# Antibody contacts with an ABM domain-containing protein

The target is a bacterial ABM domain-containing protein.

Target sequence: MTKFALYVPLEAKPGKEKDVAAFLKSALPLVDAEPGTISWFAIQEGPSSFAIFDTFNDEAGRDAHLNGKVAAALMEKVKTGDLFAKAPQIMKLEIIASKLPK

Starting antibody Fv, numbered sequentially along each chain: VH: EVHLQQSGPELVKPGASVKMSCKTSGYTSTIGVMHWMKQSHGKSLEWIGGIEDYFRDITYNQKFKVRATLTVGRSSSTAYMDLRSLTSEDSAVYYCVREVSNYLTSEFVWGAGTTVTVSS VL: DIVLTQSPGSLTVSLGQRATISCRASESLELFQLYMLHWYQQKPGQSPKLLIYRASNLDFGIPARFNGSGSGTDFALTINPVEADDVATYFCQQDVRYPSTFGGGTKLEIK

Folding the sequences together gives this model.
């Protein structure tokens, strides 16, 4: 039963929208190696607005993701100042209803 | 456990170049950044730049970008820094530092440093 | 670049007393609701030794008499009680964004 999530809104700098999209796509192999991450979505919300939304069955899976390679890669990209217009925030969420594939 | 082994001291003339190395030993299954730092005698530290493990992106401090080149050996665990057009202001200890940071923790492993002396 | 201003530049205390070192940043050091400020101890001829990461977390093996505090732009390292082994220079570092920058250092001495 999926009970926990993360939401990470990401705003691209002007002219960096394709680079943000490419970075997010390139992170997928790192996510595929995480058994505790049940779903992971890289989302485009508008021309320069992106987000990551991912789900977990328990806090241990969420903590493993936050201690993992995707989180490390994102943190490094933020420090470079190359991609994002502002420092992103990580929102820890509790899922109150869900529908998942069988 | 990760250890960093830096190359030995360098005595060079003004205008020369120096290439120093930093060899990583020990296990790492994480994504990290290899940083280089400069410390002149009795002074604080300055960040020169870093290379990220997975994407191999390189970021330089603009103060050093023209004269410094960071590289990593393909099949070895060795990072290099080439510093060119040296002056007496470049006499310092140069450290490599491996950082592994994620949302939960930050870890930094420092090398012992390479002393560079630029004789006038 | 983010400027870190340490104060005082040097500090003399008696054994067993409290030492407090300030680090002030020119802008917020917050990243992902974490404060990316670290404290190091450096003795002559040695590499810097990490004491505190992310404002308030003790690194492995560091005695509890070292304490980090602060948020936003204002941070402090407290050593209580000060012991003879604590004679060193202390630096703060930010790595919220590149270039990573360091404070000017604080030399701790014992009377």
């Amino acid at each position: 039963m999926t009970k926990f999530a993360l939401y990470v809104p990401l705003e691209a700098k002007p002219g960096k929208e394709k680079d943000v999209a490419a970075f997010l796509k390139s992170a997928l192999p790192l996510v595929d190696a995480e058994p505790g991450t049940i779903s992971w979505f890289a989302i485009q919300e508008g021309p320069s607005s992106f987000a990551i939304f991912d789900t977990f069955n328990d806090e241990a899976g969420r903590d493993a993701h936050l201690n993992g390679k995707v989180a490390a890669a994102l943190m490094e990209k933020v420090k470079t100042g190359d991609l994002f217009a502002k420092a992103p925030q990580i929102m820890k969420l509790e899922i109150i209803a869900s529908k998942l594939p069988k | 456990e990760v250890h960093l082994q830096q190359s030995g001291p360098e005595l060079v003339k003004p205008g020369a170049s120096v290439k120093m190395s930093c060899k990583t030993s020990g296990y790492t299954s994480t994504i990290g950044v290899m940083h280089w730092m400069k410390q002149s005698h009795g002074k604080s530290l300055e960040w020169i730049g870093g290379i990220e493990d997975y994407f191999r992106d390189i970021t330089y401090n603009q103060k050093f970008k023209v004269r410094a080149t960071l590289t990593v050996g393909r099949s070895s665990s060795t990072a290099y820094m080439d510093l060119r057009s040296l002056t007496s202001e470049d006499s310092a200890v140069y450290y490599c530092v491996r950082e592994v940071s994620n949302y939960l923790t930050s870890e930094f492993v420092w090398g012992a440093g390479t002393t560079v002396t630029v004789s006038s | 670049d983010i400027v870190l201003t340490q104060s005082p530049g040097s500090l003399t205390v008696s054994l067993g007393q409290r030492a407090t070192i300030s680090c002030r940043a020119s802008e917020s050091l917050e990243l992902f609701q974490l404060y990316m400020l670290h404290w190091y101890q450096q003795k002559p001829g040695q590499s810097p030794k990490l004491l505190i990461y992310r404002a308030s977390n003790l690194d492995f093996g560091i005695p509890a008499r070292f304490n980090g505090s602060g948020s936003g732009t204002d941070f402090a390292l407290t050593i209580n009680p000060v012991e003879a082994d604590d004679v060193a220079t202390y630096f703060c570092q930010q790595d919220v964004r590149y270039p990573s920058t360091f404070g000017g250092g604080t030399k701790l001495e014992i009377k």

All structures and binding effects described here are computed predictions rather than measurements.

## The VL loops

Design 1 makes the edits VH T105D, VL D95F and VL Y98I. In the starting parent sequence, VH T105 grazes target N67, VL D95 forms a salt bridge with target K79, and VL Y98 hydrogen-bonds to target E76 while packing against target K79 and T80. The edits are predicted to impair binding greatly. The salt bridge and side-chain hydrogen bond disappear, suggesting that hydrophobic replacements serve this charged patch poorly.

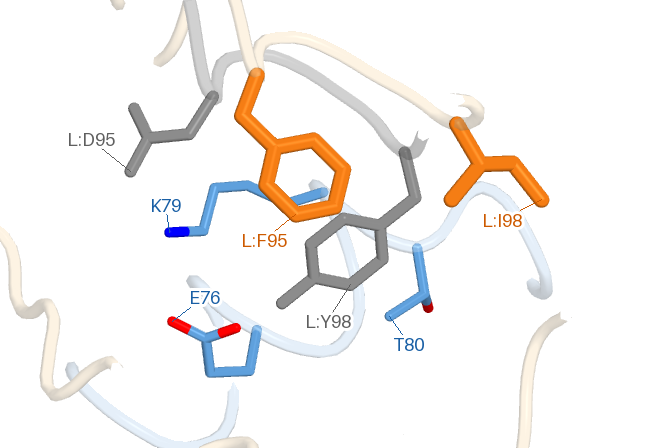
VL Y98I and VL D95F near target E76, K79 and T80, with old side chains gray, new ones orange and target residues blue. Throughout, dashed lines are the polar contacts of just the one model drawn; the text goes by what most predictions agree on, which may be fewer bonds.

Design 2 pairs VL L31V with VL F32M. The leucine rests on target V78 and K79, and the phenylalanine lies among target L74, M75, V78 and P88 through I90. A large impairment of binding is predicted. The antibody adopts a different pose, with the valine on target L30 and the methionine beside target F23 and L74. The original pair probably helps anchor the parent's orientation.

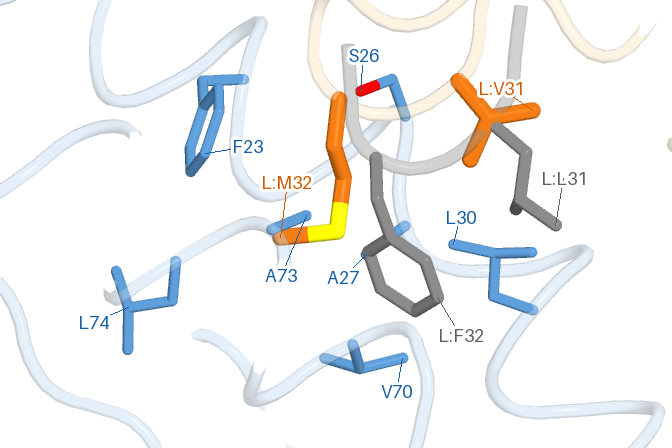
VL F32M and VL L31V near target F23, L30 and L74, with the old binder overlaid on the new pose.

## CDR-H2 and the target's helical face

Design 3 introduces VH Y54W and VH F55I, whose original rings contact target L30 and F23, respectively. This is predicted to impair binding. Tryptophan keeps target L30 and adds target S26, but isoleucine only brushes target K77. Losing the aromatic pairing may outweigh the added packing.

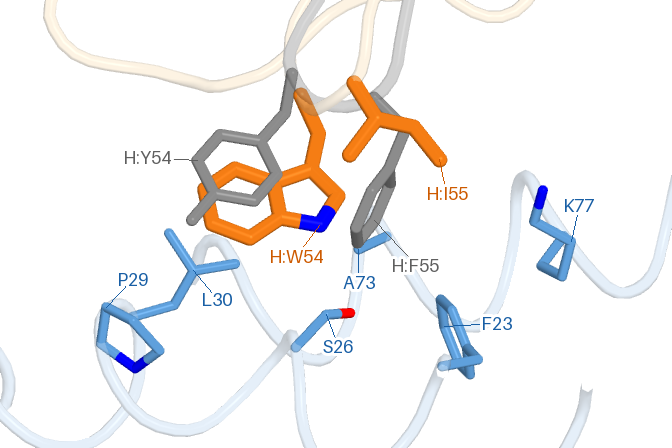
VH Y54W and VH F55I beside target F23, S26, L30 and K77.

In design 4, VH D57Q replaces the salt-bridge partner of target K77, and VL R54L replaces a residue grazing target M75. Binding is predicted to be impaired. Glutamine hydrogen-bonds to target K77, while leucine makes no lasting contact. A neutral amide may be a poor substitute for a charge pair.

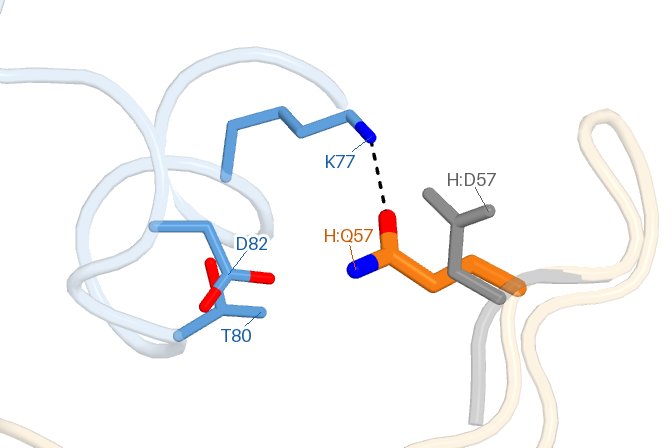
VH D57Q with target K77, T80 and D82.

Design 5 combines VH V33A and VL Y98K. Both original residues pack against target E76, and the tyrosine also hydrogen-bonds to it. The pair is predicted to impair binding. Lysine forms a salt bridge with target E76, but neither replacement packs well against that residue, so the new attraction apparently cannot repay the looser fit.

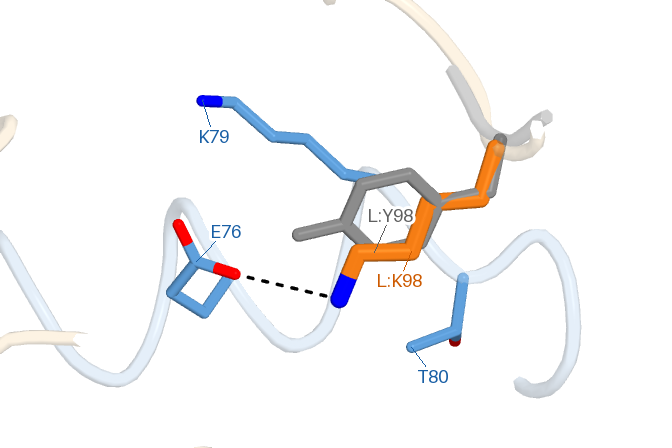
VL Y98K with target E76, K79 and T80.

Design 6 carries VH Y54H, VH E99G and VL R97H. The tyrosine contacts target L30, the glutamate pairs with target K79 despite nearby target E76, and the arginine skims target K79. The prediction is impaired binding. VH H54 retains target L30, and VL H97 remains peripheral. Glycine removes both the like-charge repulsion and the salt bridge, possibly a poor trade, and VH I31 also loses its packing.

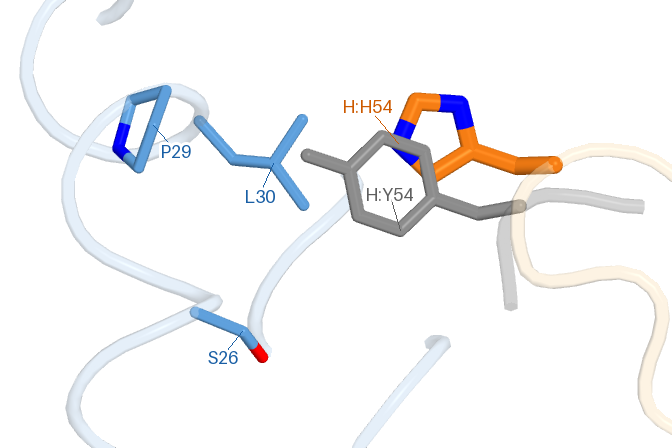
VH Y54H beside target S26, P29 and L30.

## CDR-H3 and the surrounding loops

Design 7 makes VH S29V, VL F32M and VL Y98F. The serine has a backbone hydrogen bond to target K69, the phenylalanine covers the patch around target M75, and the tyrosine hydrogen-bonds to target E76. Together the edits are predicted to impair binding severely. The complex cannot be modelled reliably, so contacts cannot explain the result.

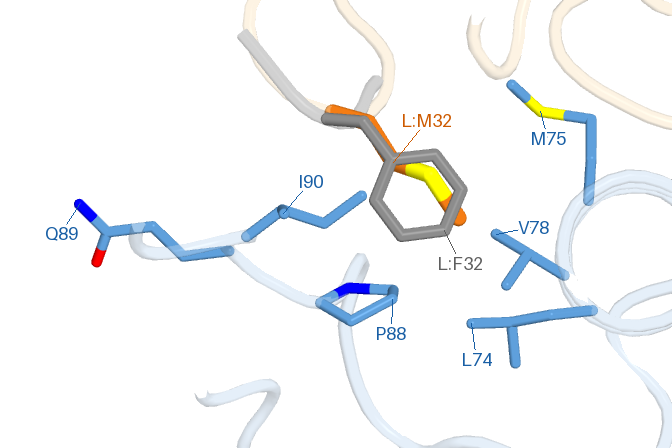
VL F32M with target L74, M75, V78 and P88 through I90.

Design 8 joins VH F55E, at the ring touching target F23, with VH S101R, at a serine just reaching target A72. Predicted binding is greatly impaired. Glutamate loses the target F23 contact. Arginine gains packing and a salt bridge to target E76, but sits near the positive target K79. Lost aromatic packing and charge repulsion could both contribute.

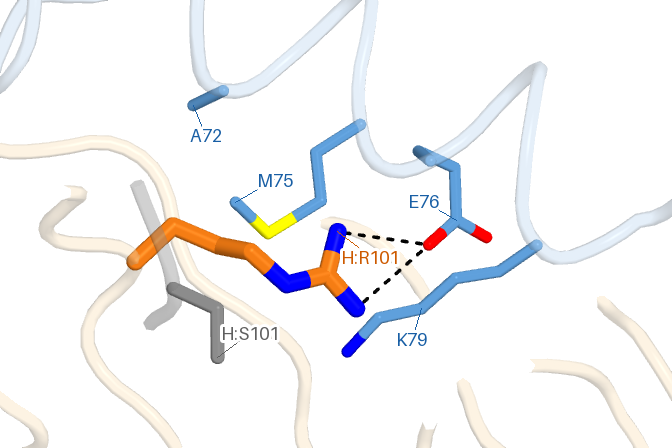
VH S101R among target A72, M75, E76 and K79.

Design 9 combines VH F55T, VH N102A and VH Y103N. Originally, the phenylalanine meets target F23, the asparagine hydrogen-bonds to target N67, and the tyrosine lies against target L66 and I90. The set is predicted to impair binding sharply. Those side-chain interactions vanish, although VH N103 makes backbone hydrogen bonds to target L66 and N67. Removing two rings plausibly costs too much hydrophobic burial.

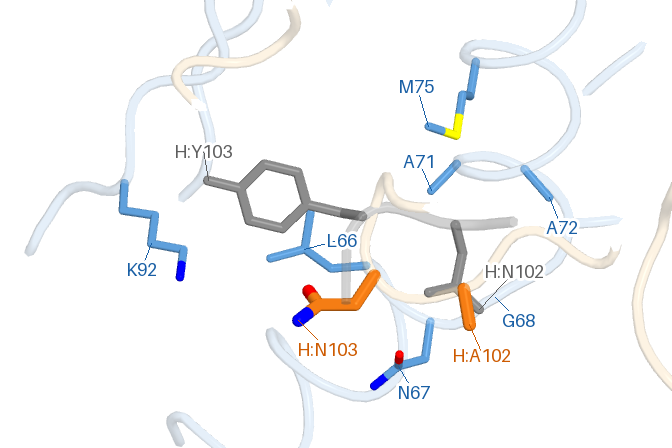
VH Y103N and VH N102A near target L66, N67 and A72.

Design 10 makes VH Y54D and VL V96Y, where the old residues pack against target L30 and skim target K79, respectively. These edits are predicted to impair binding. The new tyrosine reaches target A87, but aspartate leaves target L30, as does VH I31. Uncovering that hydrophobic side chain is a likely cost.

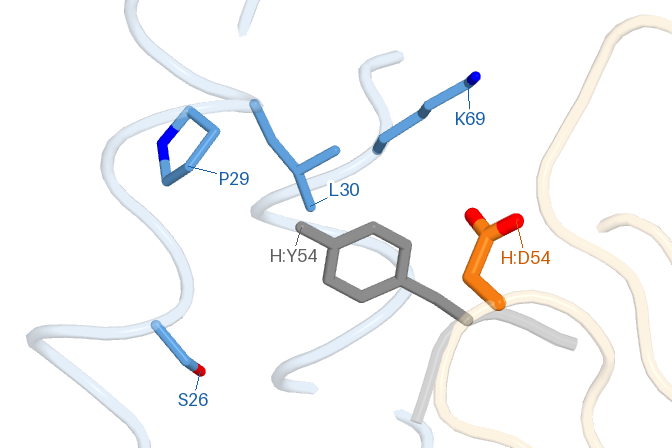
VH Y54D with target S26, P29, L30 and K69.

In design 11, VH N102Y replaces a hydrogen-bond partner of target N67, and VL F32K replaces the ring beside target M75 and P88. A severe impairment of binding is predicted. No dependable pose emerges, so the cause is uncertain, though burying lysine in a hydrophobic patch is generally costly.

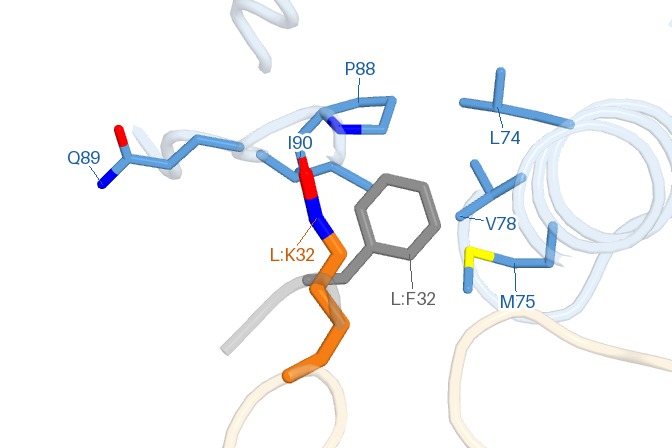
VL F32K with target L74, M75, V78 and P88 through I90.

Design 12 carries VH V33M, VH F55M and VL F32V, at residues contacting target E76, F23 and the M75 patch, respectively. It is predicted to impair binding. VH M33 keeps target E76, VH M55 shifts to target S26, and VL V32 retains only target M75 and P88. The replacements probably cover less hydrophobic surface than the rings do.

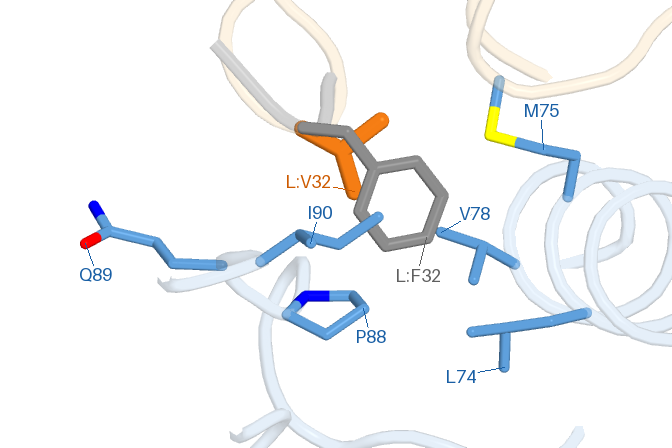
VL F32V beside target L74, M75, V78 and P88 through I90.

## Around target L66 and N67

Design 13, still built on the starting sequence, makes VH N102A and VH T105K. The asparagine hydrogen-bonds to target N67, which the threonine only grazes. The pair is predicted to improve binding and becomes the parent sequence. Alanine keeps packing against target N67 without the hydrogen bonds, VH L104 gains a backbone hydrogen bond to it, and lysine stays peripheral. The loop may settle more favorably, but the contacts do not clearly explain the gain.

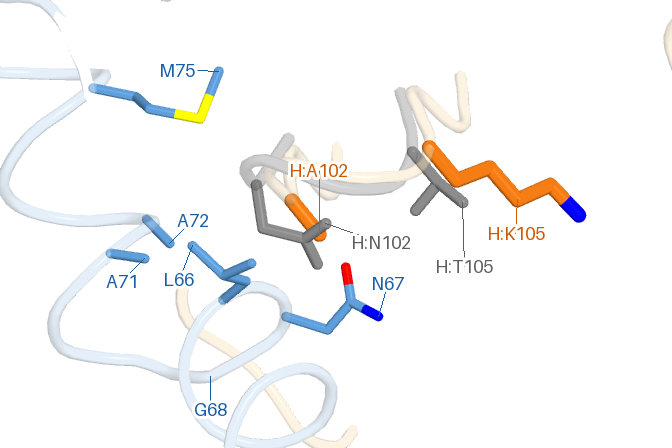
VH N102A and VH T105K near target L66, N67 and A72.

Design 14 introduces VH Y103W, VL F32Y and VL Q33T. In the parent sequence, VH Y103 contacts target L66 and I90, VL F32 covers the target M75 patch, and VL Q33 hydrogen-bonds to target Q89 and I90. Binding is predicted to be impaired, so the parent stays. Tryptophan adds target A71, L74 and M75, but VL Y32 holds only target Q89 and I90, and threonine loses contact. The larger VH ring may compete with VL for the same surface.

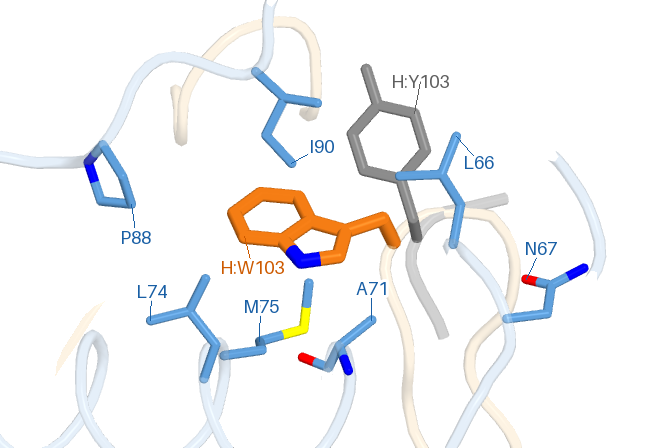
VH Y103W among target L66, A71, L74, M75 and I90.

Design 15 makes VH S29D, VH A102N and VH L104I. The serine now only brushes target K69, the alanine rests on target N67, and the leucine contacts target D63 and N67. These edits are predicted to improve binding and are kept. Aspartate forms a salt bridge with target K69. Asparagine restores its hydrogen bonds to target N67 and packs against target A71 and A72, while isoleucine lies against target L66 and N67. The added polar pairing probably helps, though no edit is tested alone.

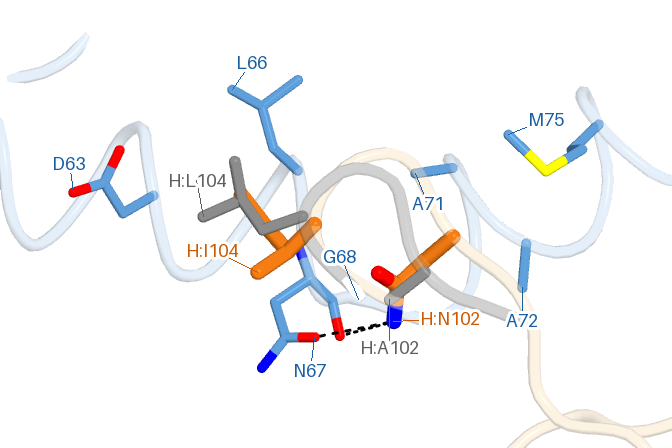
VH A102N and VH L104I near target D63, L66, N67, A71 and A72.

## The whole interface

Design 15 is the best overall and is predicted to improve binding greatly over the start, with a confidently modelled interface. Its net edits are VH S29D, VH L104I and VH T105K.

Final sequence: VH: EVHLQQSGPELVKPGASVKMSCKTSGYTDTIGVMHWMKQSHGKSLEWIGGIEDYFRDITYNQKFKVRATLTVGRSSSTAYMDLRSLTSEDSAVYYCVREVSNYIKSEFVWGAGTTVTVSS VL: DIVLTQSPGSLTVSLGQRATISCRASESLELFQLYMLHWYQQKPGQSPKLLIYRASNLDFGIPARFNGSGSGTDFALTINPVEADDVATYFCQQDVRYPSTFGGGTKLEIK

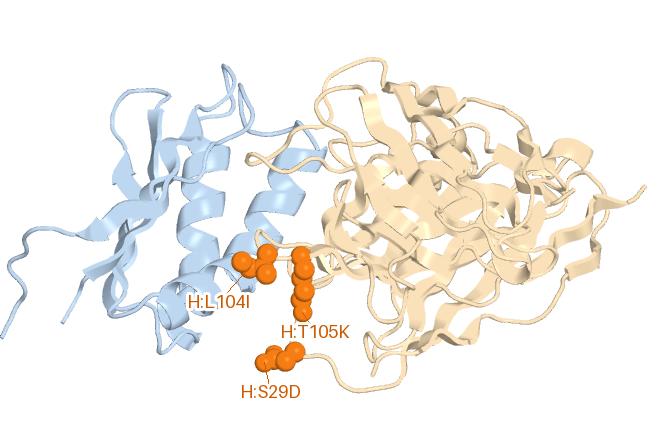
The final complex, with the target pale blue, the binder pale orange and side chains differing from the start as orange spheres.

The predictions favor aromatic rings on the target's hydrophobic surfaces: VL F32 on the target M75 patch, VH Y54 on target L30, VH F55 on target F23, and VH Y103 on target L66 and I90. They also favor acidic partners for its lysines: VH D29 for target K69, VH D57 for target K77, and VH E99 and VL D95 for target K79.

VL Y98 supplies both packing and a hydrogen bond at target E76. Around target N67, the favored combination has an amide at VH 102, a branched hydrophobic residue at VH 104 and lysine at VH 105, although alanine at VH 102 also appears in an improved design.

The predictions argue against shrinking, enlarging or charging the interface rings, and against giving up salt bridges. Because every design combines edits, these preferences for individual positions remain inferences.